# Mutations in a minibinder against antibiotic biosynthesis monooxygenase

This site on antibiotic biosynthesis monooxygenase posed a mixed chemical problem. Its largely helical surface placed methionine and leucine among acidic side chains, with two loop arginines nearby. A binder had to cover the nonpolar groups without cutting the charged ones off from water or a partner.

Target sequence: MILVGPRIASTGGMFQISLRMMARPNRSLEAIEALRSIRIAARMDRGFIEGRIYQEAGNPDAICFEQDWSSEPELKSHIRSSCFTDLLMLMETSPVAPILEIHSVIDLFGMKYIEAIRYSER

Starting minibinder, 92 residues: ETAAEAKLFERLLPSASTLTSPEDRALYEKNRDKYVEFYVDHMRKGKAEGLSLDDTKIPLLANKRAAEKAMGLTRKVKAVFSETLRKAFRAQ

Here is the predicted structure of the unmutated complex.
Amino acid sequence: MILVGPRIASTGGMFQISLRMMARPNRSLEAIEALRSIRIAARMDRGFIEGRIYQEAGNPDAICFEQDWSSEPELKSHIRSSCFTDLLMLMETSPVAPILEIHSVIDLFGMKYIEAIRYSER
Amino acid sequence: ETAAEAKLFERLLPSASTLTSPEDRALYEKNRDKYVEFYVDHMRKGKAEGLSLDDTKIPLLANKRAAEKAMGLTRKVKAVFSETLRKAFRAQ
């Protein structure tokens, strides 16, 4: 029998934007500053939960920007906003085709899920 | 050439009547020339440094929030200028 750990409380339709892009050579710091500005503007929109800006270890031109939104209507409103237009302009500068994904989050599981699987040996 | 860049941006600007609030229309008219200058200054600097269009766009986007804050722009006026910027870059 496999035990599945309890779900972390569902956020009831949480949505996530995930952008992966490459900064142009020697422009990663300015690209990050543009993303910080976009995040500041997005933080003012209703439904914003969090925004995370990452660079790949050993490859600072590889940039990821993730945003968590509390609902689909609020995400749609953000997509229509000026700061999202700025995000589109930035990602269009990527020398490698950017990847932009929208994720609908159904279930979140935490460490207890892992523990349940590891302790249910056969 | 900065005159051609200004004319391009100005052609792409919508009428102030696309803004329903008199306050937004007044703010738009007050700041439209400054916004043209903001665009043109970045295009001119990029050309002087031999930058590609994409390499010119990134410093502009990094500076955009500060410029708009200095102009005191509302959300709706920012949206008009951001859409115009995107169109201007695509028209290059």
């Amino acid at each position: 029998m496999i035990l599945v750990g309890p779900r972390i409380a569902s956020t009831g339709g949480m949505f996530q934007i995930s952008l992966r892009m490459m900064a142009r050579p020697n422009r990663s710091l300015e690209a990050i500053e543009a993303l910080r500005s976009i995040r500041i503007a997005a933080r003012m929109d209703r439904g914003f939960i969090e925004g995370r800006i990452y660079q790949e270890a050993g490859n600072p031109d590889a940039i990821c920007f993730e945003q968590d939104w509390s609902s689909e209507p609020e995400l749609k409103s953000h997509i229509r906003s000026s700061c999202f237009t700025d995000l589109l302009m930035l990602m269009e500068t990527s020398p490698v085709a950017p990847i932009l994904e929208i994720h609908s989050v159904i279930d979140l599981f935490g460490m207890k899920y892992i523990e349940a699987i590891r302790y249910s040996e056969r | 050439e900065t005159a051609a860049e200004a004319k391009l941006f100005e052609r792409l600007l919508p009428s102030a009547s696309t803004l329903t609030s008199p306050e937004d229309r007044a703010l738009y008219e007050k700041n439209r020339d400054k916004y043209v200058e903001f665009y043109v200054d970045h295009m001119r600097k990029g050309k002087a440094e031999g930058l590609s269009l994409d390499d010119t766009k990134i410093p502009l986007l990094a500076n955009k929030r500060a410029a708009e804050k200095a102009m005191g722009l509302t959300r709706k006026v920012k949206a008009v200028f951001s859409e115009t910027l995107r169109k201007a870059f695509r028209a290059q």

All structures and outcomes here were computed, and none came from an experiment. At the start, binder helix 3 reached from target Arg24 and Glu30 to Asp86 and Met89, while helix 4 lay along target residues Ser82 to Glu92. Each trial mutated the working design, meaning the best binder up to that point, and was compared with it.

1. D54E/R75K changed binder Asp54, which formed a salt bridge with target Arg24 and touched Thr93, and binder Arg75, which grazed target Asp45, Ser81 and Ser82. Predicted affinity decreased. Lys75 paired with Asp45, but Glu54 lost the bridge and the Thr93 contact. The longer acid may have misplaced its charge, although the two mutations were not separated.

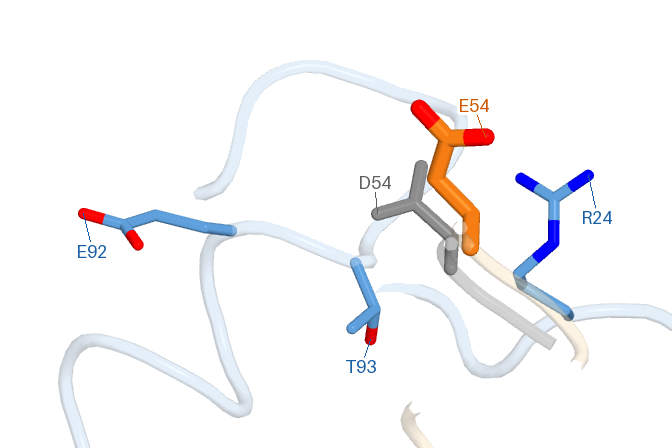
D54E beside target Arg24, Glu92 and Thr93, with the old side chain gray, the new one orange and target residues blue. Throughout, dashed lines are the polar contacts of just the one model drawn; the description keeps to bonds found in a majority of the models.

2. E83L put leucine in place of a helix 4 glutamate that hydrogen-bonded to target Thr85 and rested against it. The variant was a far poorer predicted binder. It could not be placed reliably on the target, so its contacts were unknown, but leucine's inability to accept the hydrogen bond was a plausible cause.

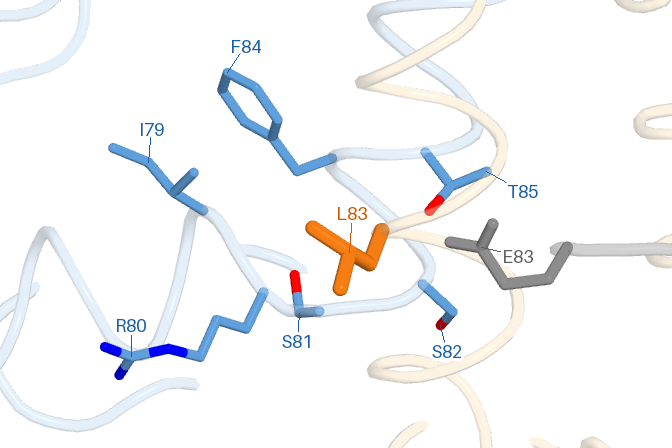
E83L laid onto the earlier design's pose, near target Arg80, Ser82 and Thr85.

3. A62I enlarged a helix 3 alanine that lay against target Glu30 and Glu33. The variant was predicted to bind better and became the working design. Ile62 kept both contacts and reached target Ala34, probably filling space that alanine had left open. Binder Asp55 also gained a salt bridge to target Arg27, while a few other helix 3 contacts lapsed.

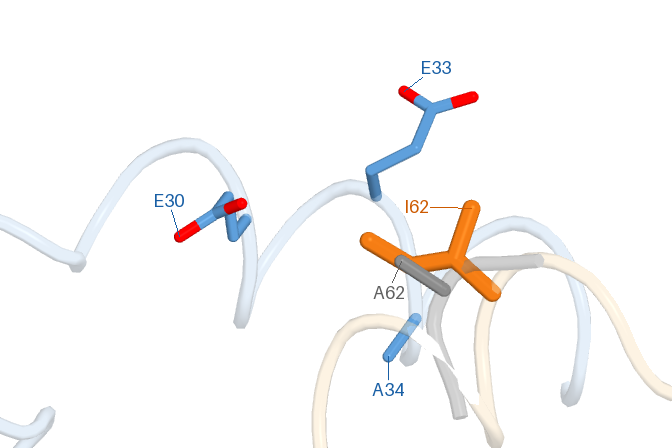
A62I with target Glu30, Glu33 and Ala34.

4. I58V/A79Q shortened Ile58 in helix 3, which touched target Glu30, and lengthened Ala79 in helix 4, which scarcely reached target Ser82. Predicted affinity increased, and both mutations were carried forward. Val58 still met Glu30, and Gln79 settled against target Ser81 and Ser82. The added coverage may have helped, but neither mutation could be credited alone.

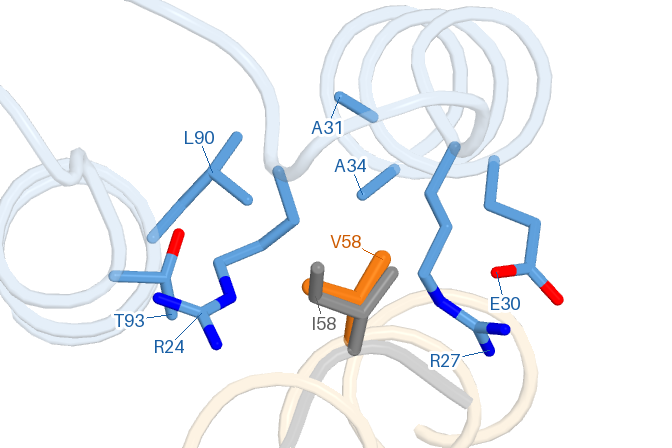
I58V among target residues including Glu30, Leu90 and Thr93.

5. S82V replaced the binder's Ser82, a helix 4 residue that touched the target's Ser82 and Thr85 and hydrogen-bonded to its Asp86. The mutation was computed to be unfavorable. Valine preserved the packing but lost the hydrogen bond, suggesting that a small hydroxyl suited this acidic neighborhood better than a branched hydrocarbon.

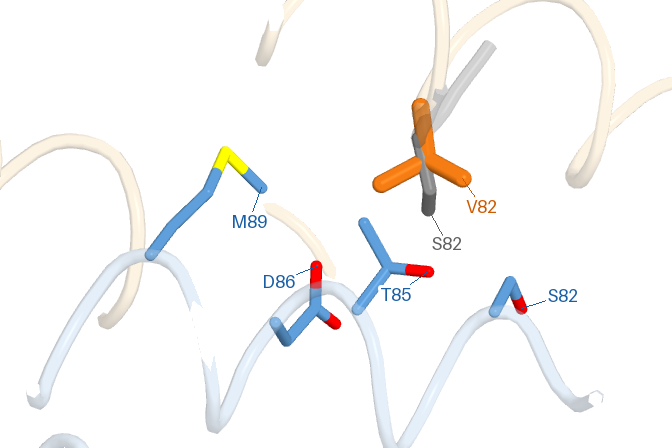
Binder S82V with target Ser82, Thr85, Asp86 and Met89.

6. D54N/I62R neutralized the aspartate paired with target Arg24 and put a charge where Ile62 met target Glu30, Glu33 and Ala34. The variant was predicted to bind much more weakly. Arg62 formed a salt bridge with Glu30, but Asn54 and binder Ser52 both lost hold of Arg24. The new ion pair apparently could not offset the losses, though either mutation might have been responsible.

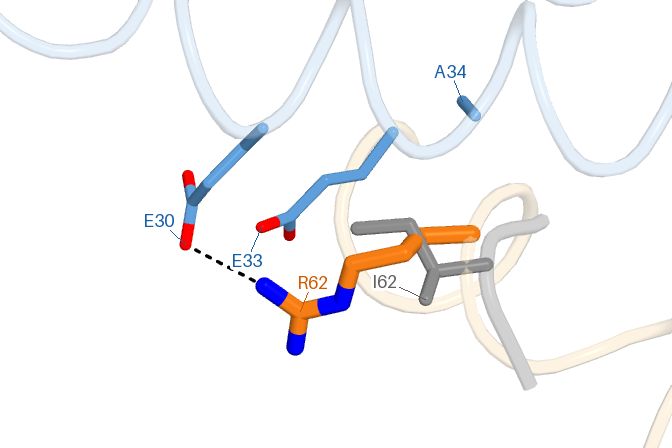
I62R with target Glu30, Glu33 and Ala34.

7. K64F exchanged the helix 3 lysine that formed a salt bridge with target Asp86 for an aromatic residue. Predicted affinity decreased sharply. Phe64 found no lasting contact with the target. Binder Arg65 paired with Asp86 instead, which suggested that a positive charge from another position was no substitute for the lysine.

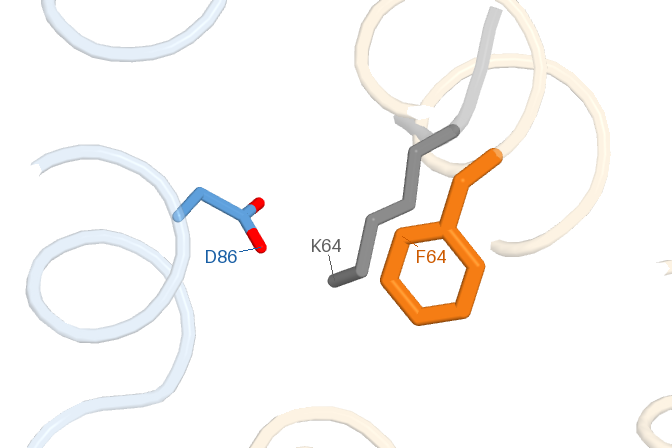
K64F beside target Asp86.

8. L85F enlarged the helix 4 leucine resting on target Met89. The result was a poorer predicted binder. Phe85 still touched Met89, and binder Gln79 gained a hydrogen bond to target Thr85, so the contacts did not explain the decline. The rigid ring may simply have fitted less well.

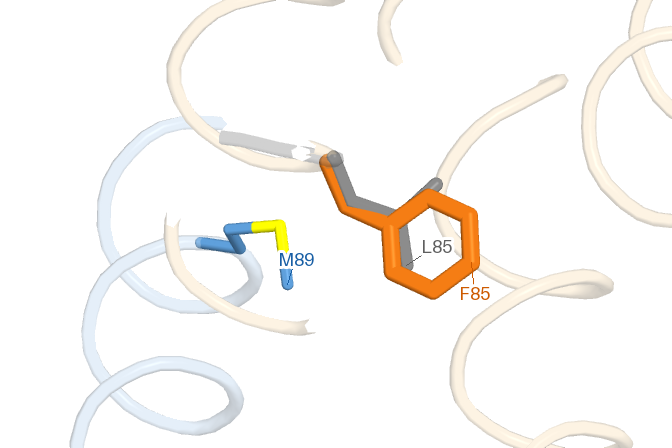
L85F beside target Met89.

9. D54Y placed tyrosine where the binder's aspartate touched target Thr93 and paired with Arg24. This was computed to be strongly unfavorable. Tyr54 touched both residues but made no salt bridge, and binder Ser52 lost its hydrogen bond to Arg24. Covering the arginine seemed a poor replacement for matching its charge.

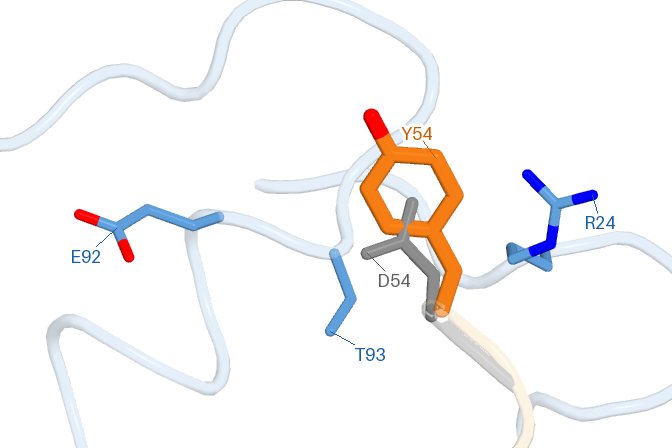
D54Y with target Arg24, Glu92 and Thr93.

10. L61Q introduced an amide at the helix 3 leucine that lay against target Asp86, Met89 and Leu90. The variant was predicted to bind far worse. Gln61 stayed against Met89 and Leu90 and hydrogen-bonded to the backbone of Asp86 and Leu90. Those bonds probably failed to repay the cost of stripping water from an amide in a nonpolar patch.

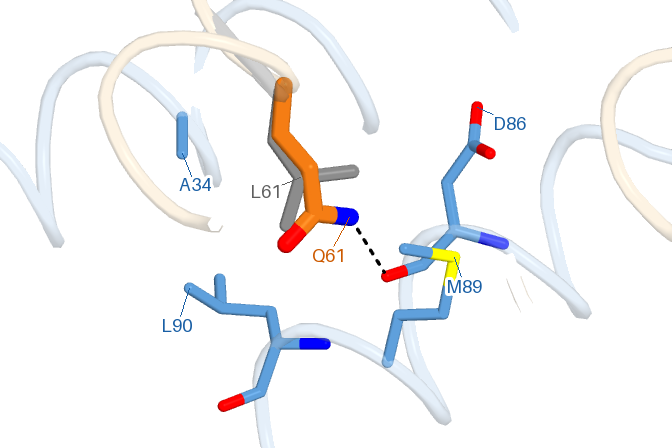
L61Q with target Ala34, Asp86, Met89 and Leu90.

11. E83Q removed the charge from the glutamate that hydrogen-bonded to target Thr85. Predicted affinity was essentially unchanged, and the working design kept Glu83. Gln83 only brushed Thr85, so neither the charge nor that bond appeared essential. Leucine's effect in trial 2 therefore more likely reflected its nonpolar character or branched shape.

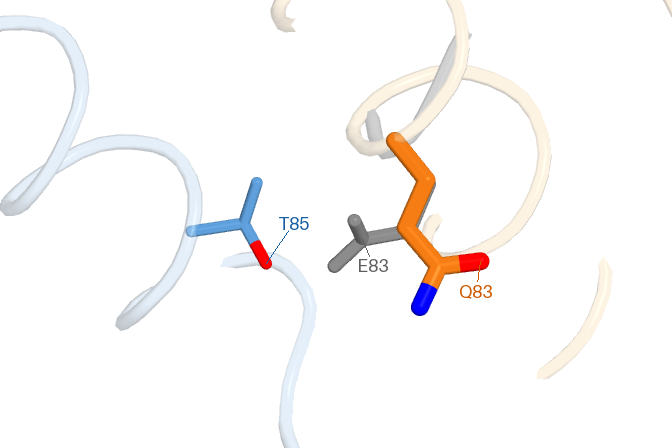
E83Q beside target Thr85.

12. D55W substituted tryptophan for the helix 3 aspartate that bridged target Arg24 and Arg27. Predicted affinity decreased greatly. Trp55 lay against both arginines and target Glu30, but the two salt bridges were gone. As at position 54, a large aromatic surface seemed worth less than a compact negative charge.

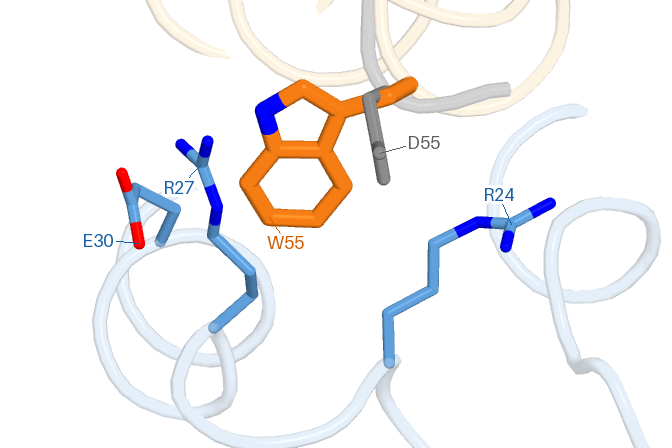
D55W with target Arg24, Arg27 and Glu30.

13. K64R swapped the lysine paired with target Asp86 for another positive residue. The variant was a much poorer predicted binder. Arg64 retained the salt bridge but not the close packing on Asp86, and binder Lys57 lost its contact and backbone hydrogen bond with target Met89. The bulkier guanidinium group may have disturbed the local fit, making shape as important as charge.

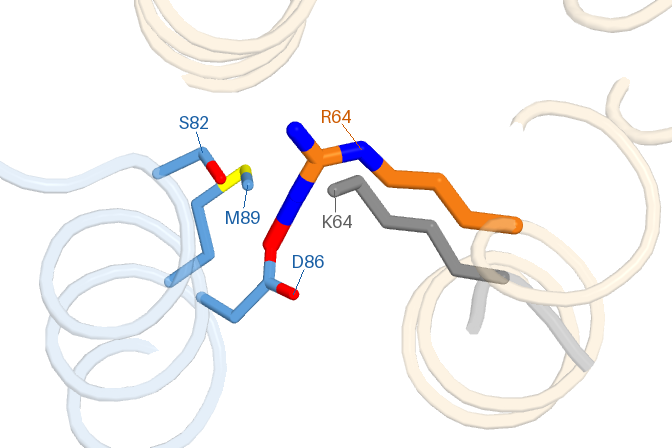
K64R with target Ser82, Asp86 and Met89.

14. L61F/R75K altered Leu61, which sat on target Asp86, Met89 and Leu90, and Arg75, which by then formed a salt bridge with target Asp45. Together they were computed to be highly unfavorable. Phe61 additionally reached target Ala34, but binder Ile62 lost touch with Ala34 and Glu30, and Lys75 had no stable partner. The ring may have crowded its neighbor, though the lost bridge could also have contributed.

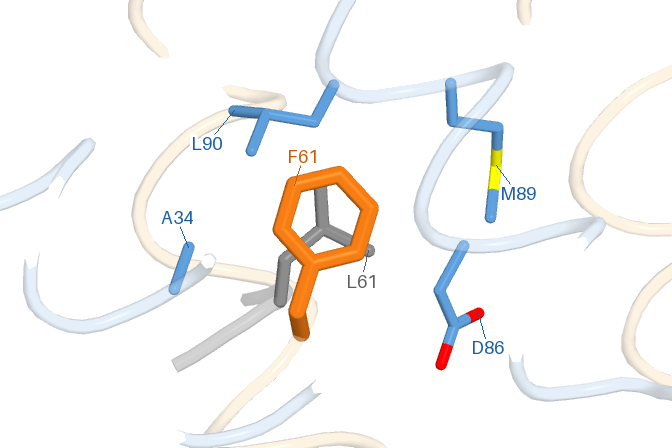
L61F with target Ala34, Asp86, Met89 and Leu90.

15. I62K/L85F replaced the isoleucine on target Glu30, Glu33 and Ala34 and the leucine on target Met89. The variant was predicted to bind far more weakly. Lys62 touched only Glu33 and formed no salt bridge, while Phe85 stayed on Met89. Because L85F alone had cost less, losing the isoleucine's packing probably added to the decline.

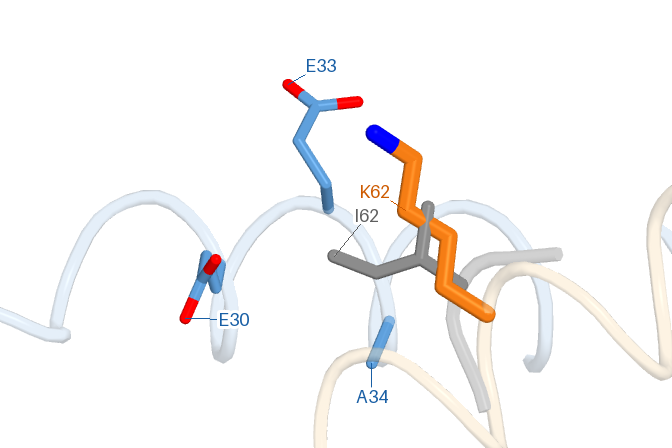
I62K with target Glu30, Glu33 and Ala34.

16. S82E put an acid at the binder serine that touched target Ser82 and Thr85 and hydrogen-bonded to Asp86. Predicted affinity decreased steeply. No dependable model of the complex emerged. Repulsion from Asp86 and crowding by the longer side chain were both reasonable guesses.

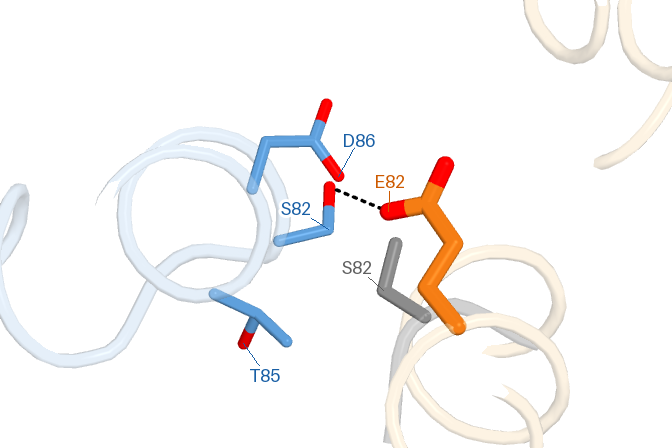
Binder S82E with target Ser82, Thr85 and Asp86.

17. S52E/D54N changed two binder partners of target Arg24, the loop serine that hydrogen-bonded to it and the aspartate that matched its charge. The variant was predicted to bind much worse. The binder shifted on the target, Glu52 made no persistent contact, and Asn54 touched Arg24 without a salt bridge. An acid in the loop apparently could not stand in for one at position 54, although the individual effects were unresolved.

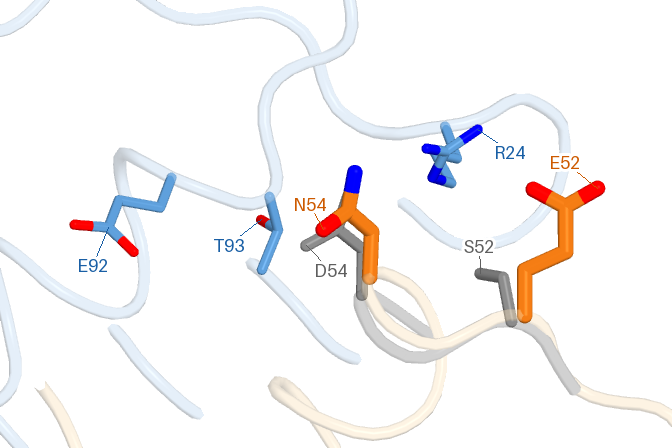
S52E/D54N with target Arg24, Glu92 and Thr93.

18. L85E introduced a carboxylate where the helix 4 leucine covered target Met89. This gave a far poorer predicted binder, whose position on the target was uncertain. A charged group was probably costly to bury against methionine, which offered it no ionic partner.

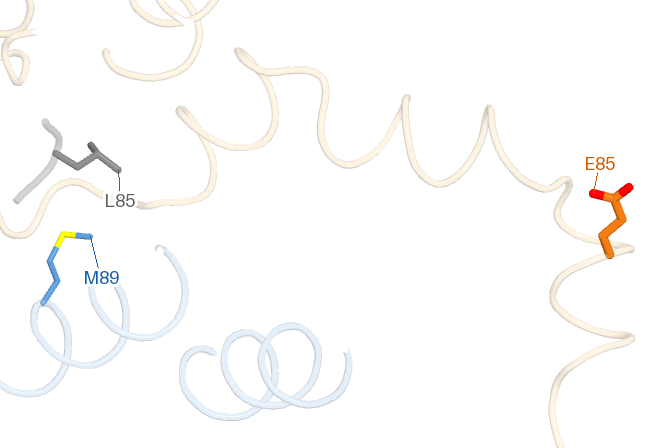
L85E laid onto the earlier design's pose, beside target Met89.

19. P59Q replaced a helix 3 proline that only skimmed target Arg27 and Glu30. The variant was predicted to bind more tightly and became the working design. Gln59 made equally faint contact, while the distant binder Arg90 regained a salt bridge with target Glu92 that had lapsed in trial 4. Local contacts did not explain the gain, but restoring a backbone amide hydrogen may have steadied the helix.

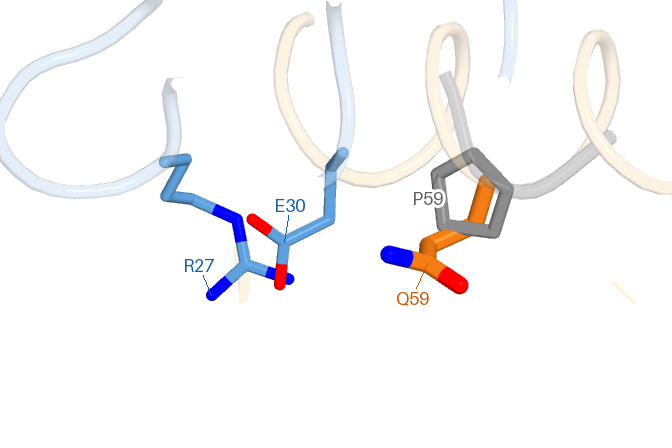
P59Q with target Arg27 and Glu30.

The best design overall carried I58V/P59Q/A62I/A79Q. It was predicted to bind far better than the starting design, and its interface was modelled with confidence.

Final sequence: ETAAEAKLFERLLPSASTLTSPEDRALYEKNRDKYVEFYVDHMRKGKAEGLSLDDTKVQLLINKRAAEKAMGLTRKVKQVFSETLRKAFRAQ

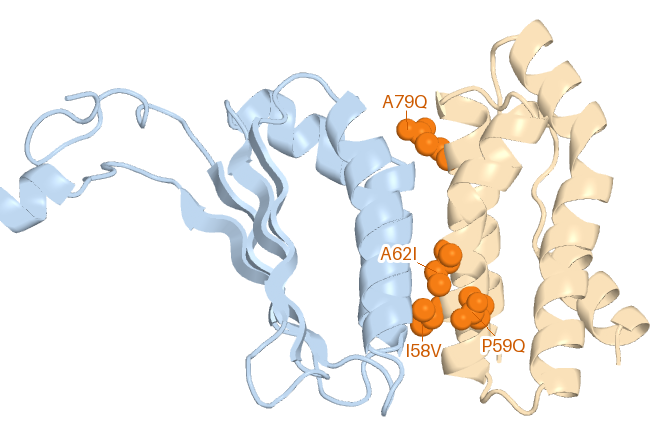
The final complex, with the target pale blue, the binder pale orange and the side chains that differ from the start as orange spheres.

Against this target, the predictions favored an aliphatic center flanked by precisely placed charges. Binder Leu61 covered target Met89 and Leu90, binder Leu85 and Phe89 also met Met89, and binder Ile62 reached target Ala34. Around them, the short acids Asp54 and Asp55 engaged the target's loop arginines, and position 64 did best with lysine against target Asp86. Binder Arg86 and Arg90 paired with target Glu92, although neither was varied.

Elsewhere on the binder, the predictions favored a small hydroxyl at position 82, though its hydrogen bond was absent from the final model, and a polar glutamate or glutamine at 83. They preferred glutamine to proline at 59, and supported Val58 and Gln79 as a pair. The changes they weighed against were swapping salt-bridging residues for aromatics, putting polar or bulkier side chains in place of the central leucines, and treating side chains of the same charge as interchangeable.